Q: A lone tryptophan stands out among the loops and helices that form this site on a bacterial ferredoxin. The design facing it is a 63-residue minibinder.

The target sequence: MLYSIYFSPTGGTEKVTKLLSSAWEETKDLDISDLHFNYEDVNIKAEDMCIISVPSFGGRIPTVAVDRINKIKGNGAKAVAVVVYGNRDYDDTLLELKNVLEENGFVVGAMVAAIAEHSIARNLAAGRPDKSDEEELKKFSEEIKAKFENGEINTELMPKGNIPYKEWKGSALKPEANENCVECGLCAQKCPVGAIPMDNPKTVDKDVCMACMRCIKVCPTGARVLDETMKAGLVDKLTTMCTERKENELMI

The starting binder: QRISYRDLSEEELEEAAYEFLQDAFRLATGSDEELTEEQFRSIRPRFSDRTMKILDDWLNAQQ

Modelled complex:
């Protein structure tokens, strides 16, 4: 059986994961961005295969995703480590993921870096994974499956990155509700970290919020917004930094 | 205890505004590349009352 394990606040990481799982017939999805995910029902065995996918936040795995992965034991299962990023760089993220997975009993035999549309500056990698990406990631899926089934497991591959990992200091760019909010509570229900109170969804606990943009993505009225001045400045900066199309990477 | 951007000198405020933008953009870009003077000067005059309120919240979180 293939377990697809992903932390995917806005869906790009999930989409990449499903494309990479396309070669398998029997798959089980473990969405660890769900605050209420039940880790006690996870029973991965050595004969199973796993895909574990995370976004890159500030060149790192989001801390909450590490904490949740640490609740899952690989028991010697073969694994694919996947980082998904918005066309700039993933920095230390894939190296960190490889190490976290190995510490939890996974045998990392393949690694993927893949592109998805940027969660804030939506003009960057717009529409990615696109049709070309889909074809490429499905091809990666077939190649990984064939190698894993043949017992061709290379654990010596090292992704780029540095130890100690780069420092992540948080962000002041956190979504808030505007006057279009109808208090439906969907953002509070979906928040990966519980930063939005159900009984007052116009507010946010800024000490808990991880700035993942899920609440913007799920709001049915578009009422969760970033500050327009900061967003415009960010989009301008990213546009000048990201002038070329980045390619998906397979290390196997 | 609680501080406001209005308690800062002009020089202190510009320095805080720069650090605030640098911090906010680091997560979203995934880059340690500093804001250039040109980039900062293009954004800083557009700070709204809402932007200044967010700056105040950021200043108090640094304590």
């Amino acid at each position: 059986m293939l377990y697809s394990i992903y932390f995917s606040p806005t869906g790009g990481t999930e989409k990449v994961t499903k494309l990479l799982s396309s070669a398998w017939e029997e798959t089980k999805d473990l969405d660890i961005s769900d605050l209420h995910f039940n880790y006690e029902d996870v029973n991965i065995k050595a004969e199973d295969m796993c895909i574990i996918s995370v976004p890159s936040f500030g060149g790192r795995i989001p801390t909450v995703a590490v904490d949740r992965i640490n609740k899952i034991k690989g028991n010697g299962a073969k694994a694919v480590a996947v980082v998904v990023y918005g066309n700039r760089d993933y920095d230390d993220t894939l190296l960190e993921l490889k190490n976290v997975l190995e510490e939890n009993g996974f045998v990392v035999g393949a690694m993927v870096a893949a592109i998805a549309e940027h969660s804030i500056a939506r003009n960057l990698a717009a529409g990615r994974p696109d049709k070309s990406d889909e074809e490429e990631l499905k091809k990666f899926s077939e190649e990984i499956k064939a190698k894993f089934e043949n017992g061709e497991i290379n654990t010596e591959l090292m992704p780029k990155g540095n130890i100690p990992y780069k420092e992540w200091k948080g962000s002041a760019l956190k979504p808030e509700a505007n006057e279009n909010c109808v208090e439906c509570g969907l953002c509070a229900q979906k928040c990966p970290v519980g930063a939005i109170p159900m009984d007052n969804p116009k507010t946010v606990d800024k000490d808990v919020c991880m700035a993942c943009m899920r609440c913007i993505k799920v709001c049915p009225t578009g009422a969760r917004v970033l500050d327009e001045t900061m967003k415009a400045g960010l989009v301008d900066k990213l546009t000048t930094m990201c002038t070329e199309r980045k390619e998906n990477e397979l290390m196997i | 205890q609680r501080i406001s951007y209005r308690d800062l000198s002009e020089e202190e405020l510009e320095e805080a505004a720069y650090e605030f933008l640098q911090d906010a953009f680091r997560l979203a870009t995934g880059s340690d590349e500093e804001l250039t003077e040109e980039q900062f000067r293009s954004i800083r005059p557009r700070f709204s009352d809402r932007t200044m309120k967010i700056l105040d919240d950021w200043l108090n979180a640094q304590q």

How do they meet?

A: Every structure and every effect on binding described here is computed, not measured. The binder's first helix reaches from that tryptophan, target W168, to a target helix carrying L234 and L238. The following loop meets target R88 and K166, the second helix lies near target T229 and K237, and the third near target E176, K206 and D227.

Q: Round 1 makes F25L and A28N in the first helix. What happens?

A: Predicted binding is weaker, so the start remains the working design. Binder F25 rests against target G233, L234 and K237, while binder A28 touches target L234 and hydrogen-bonds to target H118 through its backbone. The mutant cannot be placed reliably, leaving its contacts unknown.

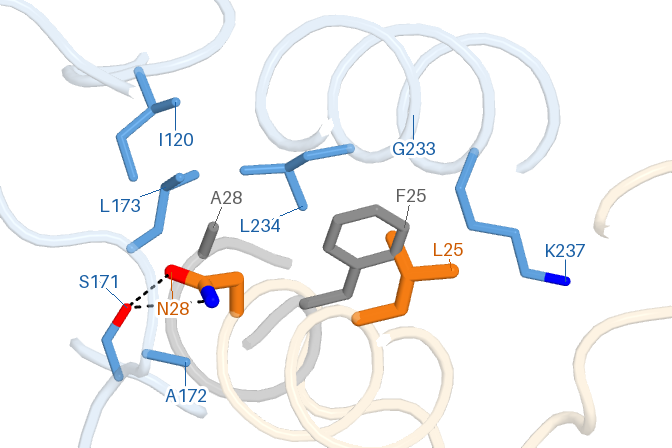
A28N and F25L, with old side chains in gray, new ones in orange, and target residues including I120, L173, L234 and K237 in blue. Each close-up shows one of several predicted models, with close polar atoms joined by dashes; only those that persist from model to model count as bonds in the text.

Q: What about F47S, in the loop after the second helix, in round 2?

A: It is predicted to weaken binding greatly and is dropped. Binder F47 only grazes target T229, and the serine version has no dependable placement. The contacts do not explain so large a loss.

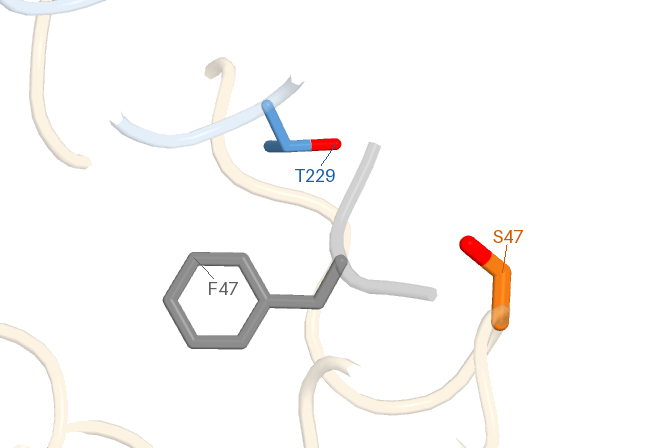
F47S, laid onto the earlier design's pose, beside target T229.

Q: Round 3 combines the loop mutations G30Y and S31T with T51K in the third helix. How does that fare?

A: Predicted affinity decreases sharply, and none is kept. The backbone of binder G30 hydrogen-bonds to target R88 and K166, and binder S31 leans on that arginine. Binder T51 hydrogen-bonds to target D227 and touches target M230. Larger side chains may disturb these contacts, but the mutant's position is uncertain.

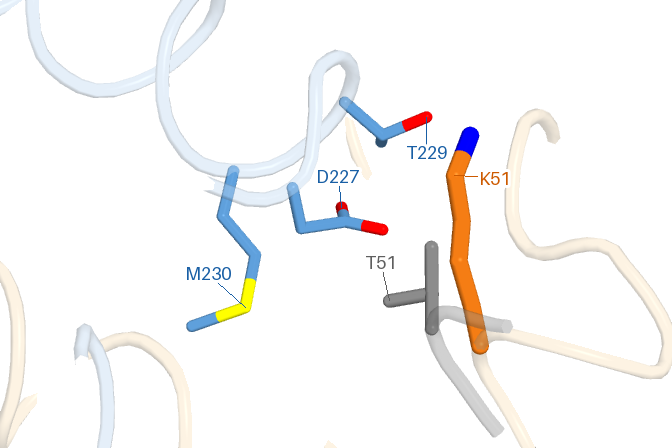
T51K, laid onto the earlier design's pose, with target D227, T229 and M230.

Q: And round 4, F25L with T29M?

A: The pair is expected to hurt badly, so the start stays. Binder T29 ends the first helix against target L238 and M241, with a backbone hydrogen bond to target R88. No trustworthy complex emerges, and neither mutation can be blamed alone.

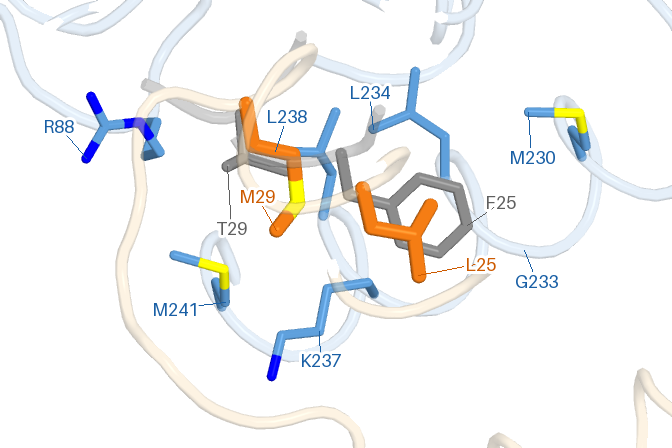
T29M and F25L near target R88, L234, K237, L238 and M241.

Q: What comes of F25V, A28L and E33D in round 5?

A: They are predicted to impair binding and are set aside. Binder F25 and A28 both meet target L234, while binder E33, in the loop, only brushes target K237 and M241. Losing the aromatic ring may cost nonpolar contact, though the new arrangement is unresolved.

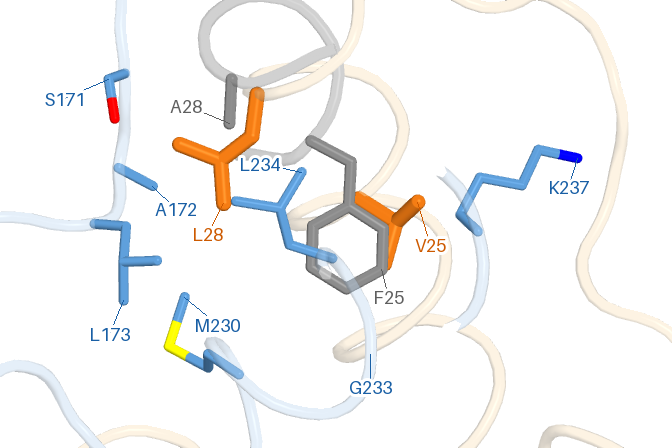
A28L and F25V with target L173, M230, L234 and K237.

Q: Round 6 tries L27F in the first helix. What is the result?

A: Predicted affinity increases, and L27F enters the working design. The leucine touches target F57, W168 and S171; the phenylalanine lies against target W168, G170 and S171. A flat ring plausibly suits the tryptophan and the backbone exposed at the glycine.

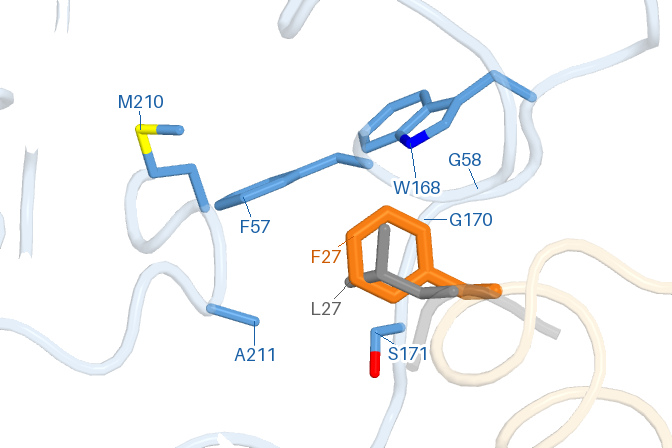
L27F among target F57, W168, G170 and S171.

Q: What do A28L and T29S do in round 7?

A: They are predicted to strengthen binding, and both carry forward. Where alanine touches only target L234, binder L28 also reaches target I120, V235 and L238, and its backbone hydrogen-bonds to target H118. Binder S29 keeps the backbone bond to target R88 and the contact with target L238, but gives up target M241.

Nearby, binder F25 trades target G233 for L238 and M241, binder A24 gains target L173, and binder I54 loses target M230. Leucine seems to fill a hydrophobic pocket, but the credit belongs to the pair, and round 5 suggests that the neighbors matter.

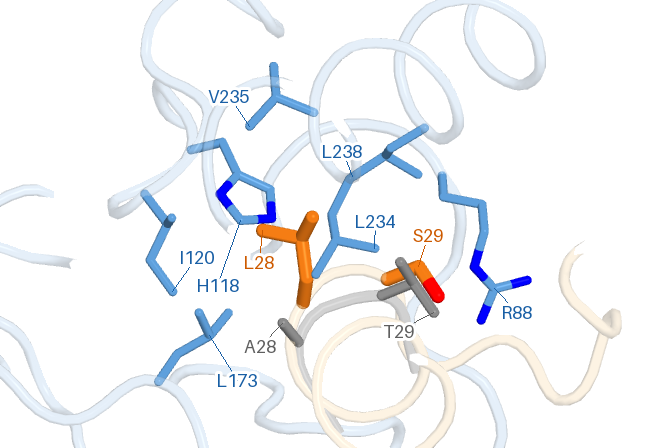
A28L and T29S with target R88, H118, I120, L234, V235 and L238.

Q: Round 8 puts Q39E in the second helix. What follows?

A: It is expected to help and joins the working design. Glutamine hydrogen-bonds to target K237. Glutamate still lies along that lysine but forms a salt bridge, so the gain probably comes from adding an opposite charge with little change in shape.

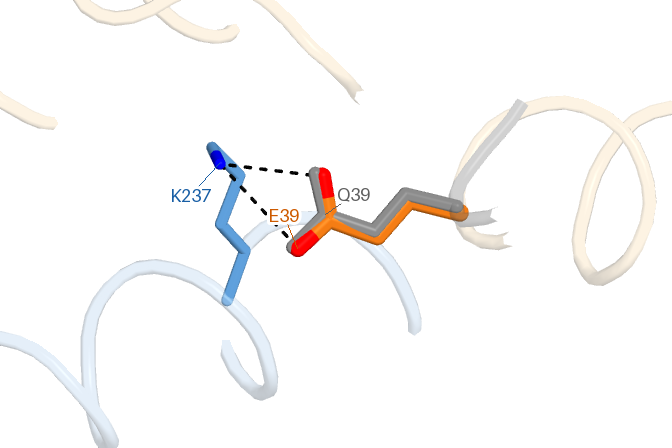
Q39E beside target K237.

Q: How about G30E, D57Y and W58V in round 9?

A: Predicted binding is far weaker, and all are rejected. Binder G30 has a backbone hydrogen bond to target K166. In the third helix, binder D57 forms a salt bridge with target K206, despite the nearby negative charge of target E176, and binder W58 touches target A172. With no credible model of the mutant complex, the cause stays open.

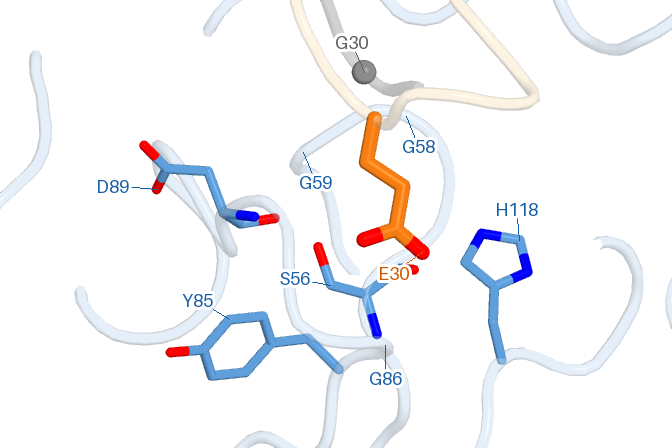
G30E with target G58, G59, Y85, D89 and H118.

Q: Round 10 pairs S29Q with E33F. Where does that lead?

A: Predicted affinity decreases steeply, so neither stays. Binder S29 sits by target R88 and L238, and binder E33 now rests on target M241. Glutamine may be too long for the end of the helix, but the new contacts cannot be established.

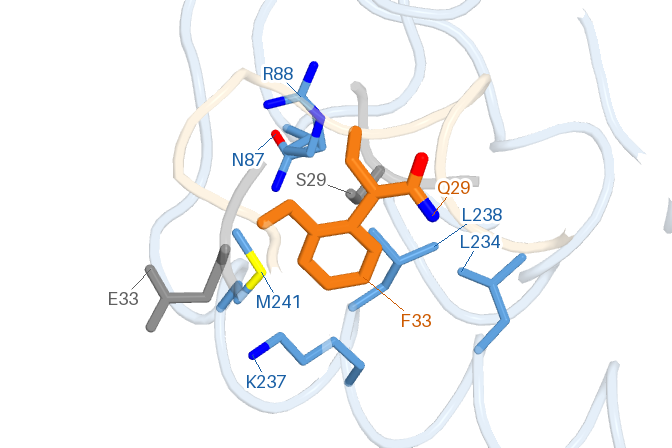
S29Q and E33F near target R88, K237, L238 and M241.

Q: And F20L, F27H and R46K in round 11?

A: Predicted binding is about the same, and the working design stands. In the first helix, binder L20 meets target A172 and M230, as phenylalanine does. In the second, binder K46 preserves the backbone hydrogen bond to target T229. Binder H27 loses target F57, I120 and G170, keeps S171 and A211, and adds contact with target W168 and a hydrogen bond to S171. These exchanges may balance out.

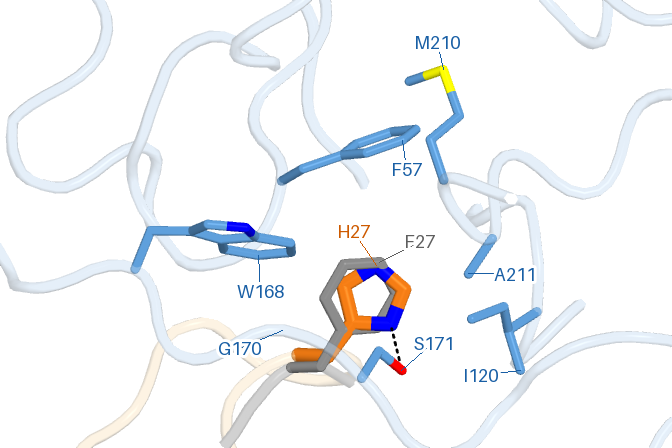
F27H among target F57, I120, W168, S171 and A211.

Q: Round 12 brings F27S, D32Y and W58F. What is their effect?

A: They are predicted to impair binding severely and are discarded. Binder S27 touches target S171 and hydrogen-bonds to the backbone of target G170, but loses target F57, I120 and A211. In the loop, binder Y32 replaces a salt bridge to target K166 with simple contact, plus a hydrogen bond to the backbone of target E167. Binder F58 has no steady hold on target A172. The new hydrogen bonds apparently cannot repay the lost packing and charge pairing.

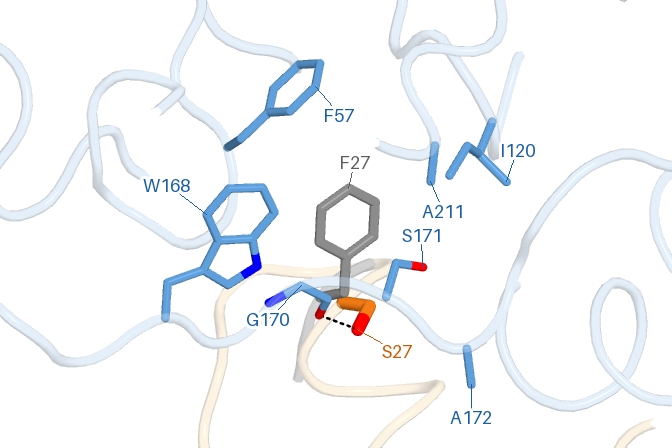
F27S with target F57, I120, G170, S171 and A211.

Q: What does L28F do by itself in round 13?

A: It is expected to hurt considerably, so leucine stays. The ring retains target I120, L173 and L234 and gains S171, A211 and M213, but leaves target V235 and L238. The backbone hydrogen bond to target H118 survives, while one to target N87 goes. Binder F27 also gains a backbone bond to target G58, and binder F47 meets target M230. The pocket's shape seems to matter more than added contact.

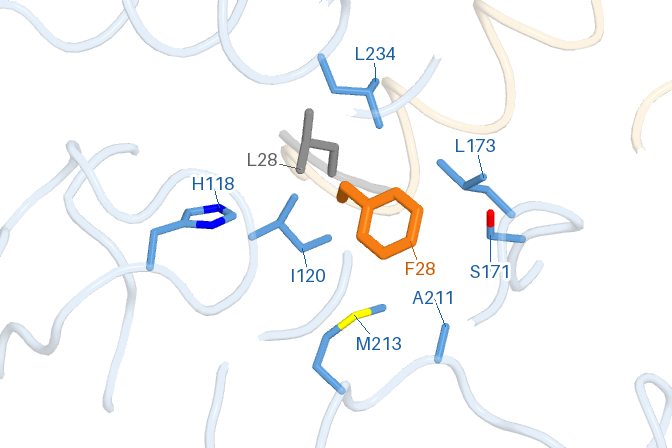
L28F among target H118, I120, L173, A211, M213 and L234.

Q: Round 14 makes L28A and, in the third helix, R50E. What then?

A: Predicted binding is much weaker, and the pair is dropped. Alanine cannot fill leucine's space, and glutamate cannot reproduce binder R50's salt bridge to target E176 or its hydrogen bond to the backbone of target A177. Either could matter, and where the mutant sits is unclear.

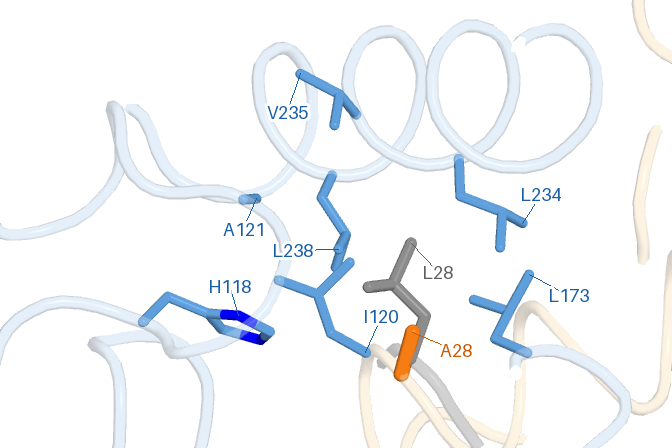
L28A with target I120, L173, L234, V235 and L238.

Q: How do F27M and E34Y turn out in round 15?

A: They are predicted to weaken binding markedly, leaving the working design unchanged. Binder F27 spans target F57, I120, G170, S171 and A211, and binder E34, in the loop, hydrogen-bonds to target K237 through its backbone. Flexible methionine may substitute poorly for a ring, but there is no reliable structure to check.

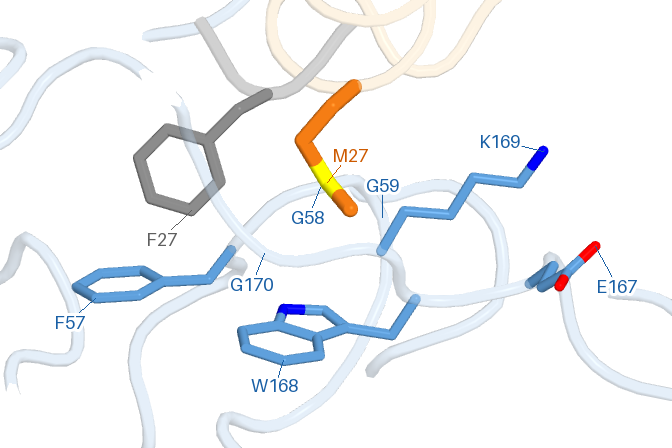
F27M, laid onto the earlier design's pose, near target F57, W168 and G170.

Q: Round 16 introduces S29D and I54D. What is predicted?

A: Predicted affinity decreases greatly, and neither is adopted. Binder D29 keeps serine's contacts and adds a salt bridge to target R88 and a hydrogen bond to target H118. In the third helix, binder I54 rests on target D227; aspartate there pairs with target K206 but sits close to the acidic target E176 and D227.

Binder R50 loses its salt bridge to target E176 and finds the backbones of target K174 and V225, while binder A24 and F27 lose target L173 and F57, respectively. Repulsion at binder position 54 or the cost of burying a charge at 29 could be responsible.

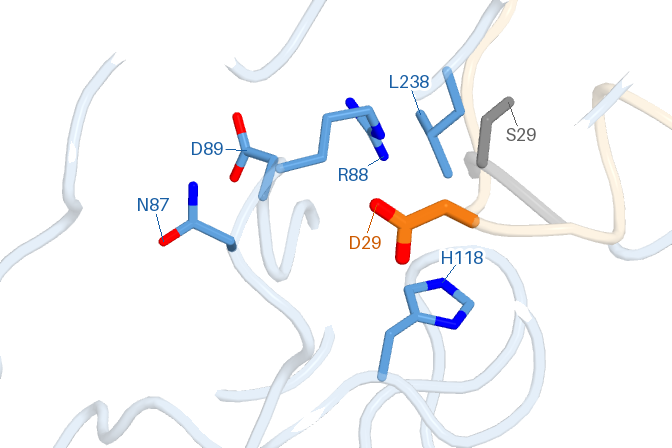
S29D beside target R88, H118 and L238.

Q: What about F20L, R46K and R50E in round 17?

A: Together they are predicted to improve binding, and all enter the working design. Binder L20 keeps target M230 but loses A172, and binder K46 retains the backbone bond to target T229. Binder E50 gives up arginine's links to target E176 and A177 and merely skims target D227. These contacts do not account for the gain. Still, R50E is tolerated here, which points toward L28A as the likelier problem in round 14.

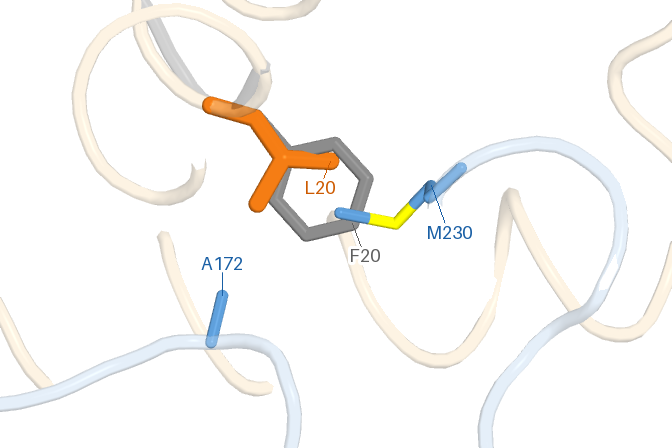
F20L with target A172 and M230.

Q: Round 18 combines F27W and S29Q. How does it compare?

A: Predicted binding is far weaker, so neither is kept. Binder W27 holds target F57, W168, S171 and A211 and exchanges G170 for I120. Binder Q29 keeps target L238 and gains M241, but loses the backbone hydrogen bond to target R88. Binder L28, S31 and E34 also lose their links to target V235, R88 and K237, respectively. The added bulk may displace the helix end and its loop.

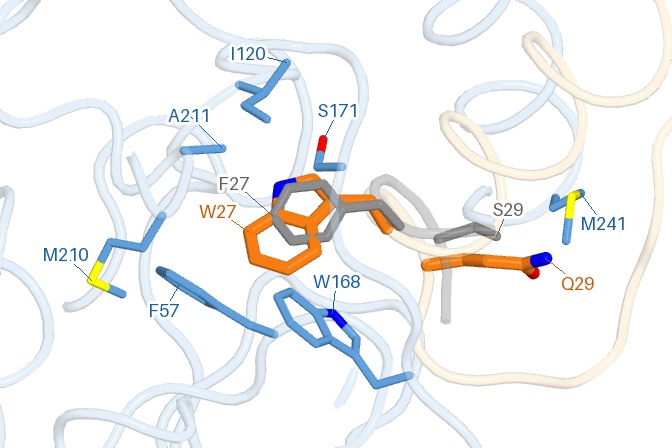
F27W and S29Q with target F57, I120, W168, A211 and M241.

Q: Which design comes out best overall?

A: The working design from round 17, carrying F20L, L27F, A28L, T29S, Q39E, R46K and R50E. Its predicted binding is far stronger than the start's, and its interface is modelled with confidence.

Its sequence: QRISYRDLSEEELEEAAYELLQDAFRFLSGSDEELTEEEFRSIRPKFSDETMKILDDWLNAQQ

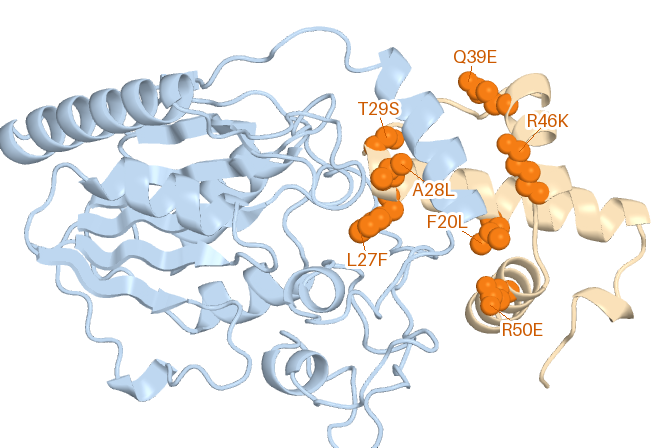
The whole final complex, with the target pale blue, the binder pale orange, and side chains that differ from the start as orange spheres.

Q: What does this target want from a binder?

A: The predictions favor a closely fitted hydrophobic face on the first helix: phenylalanine at binder position 27 beside target W168, and leucine at 28 among target I120, L234, V235 and L238. They also favor keeping binder F25 against the target helix, although its replacements all come with other mutations.

Next come small residues, binder S29 and G30, whose backbones bond to target R88 and, for G30, K166. Acidic side chains suit the surrounding lysines: binder E39 and E33 pair with target K237, binder D32 with target K166, and binder D57 with target K206. Of these, only E39 is tested alone.

The predictions argue against phenylalanine at binder position 28 and serine at 47. Less directly, the combined mutations discourage shrinking binder L28, losing the ring at 27, placing long side chains at 29 or 30, and putting an acid at 54 beside target E176 and D227.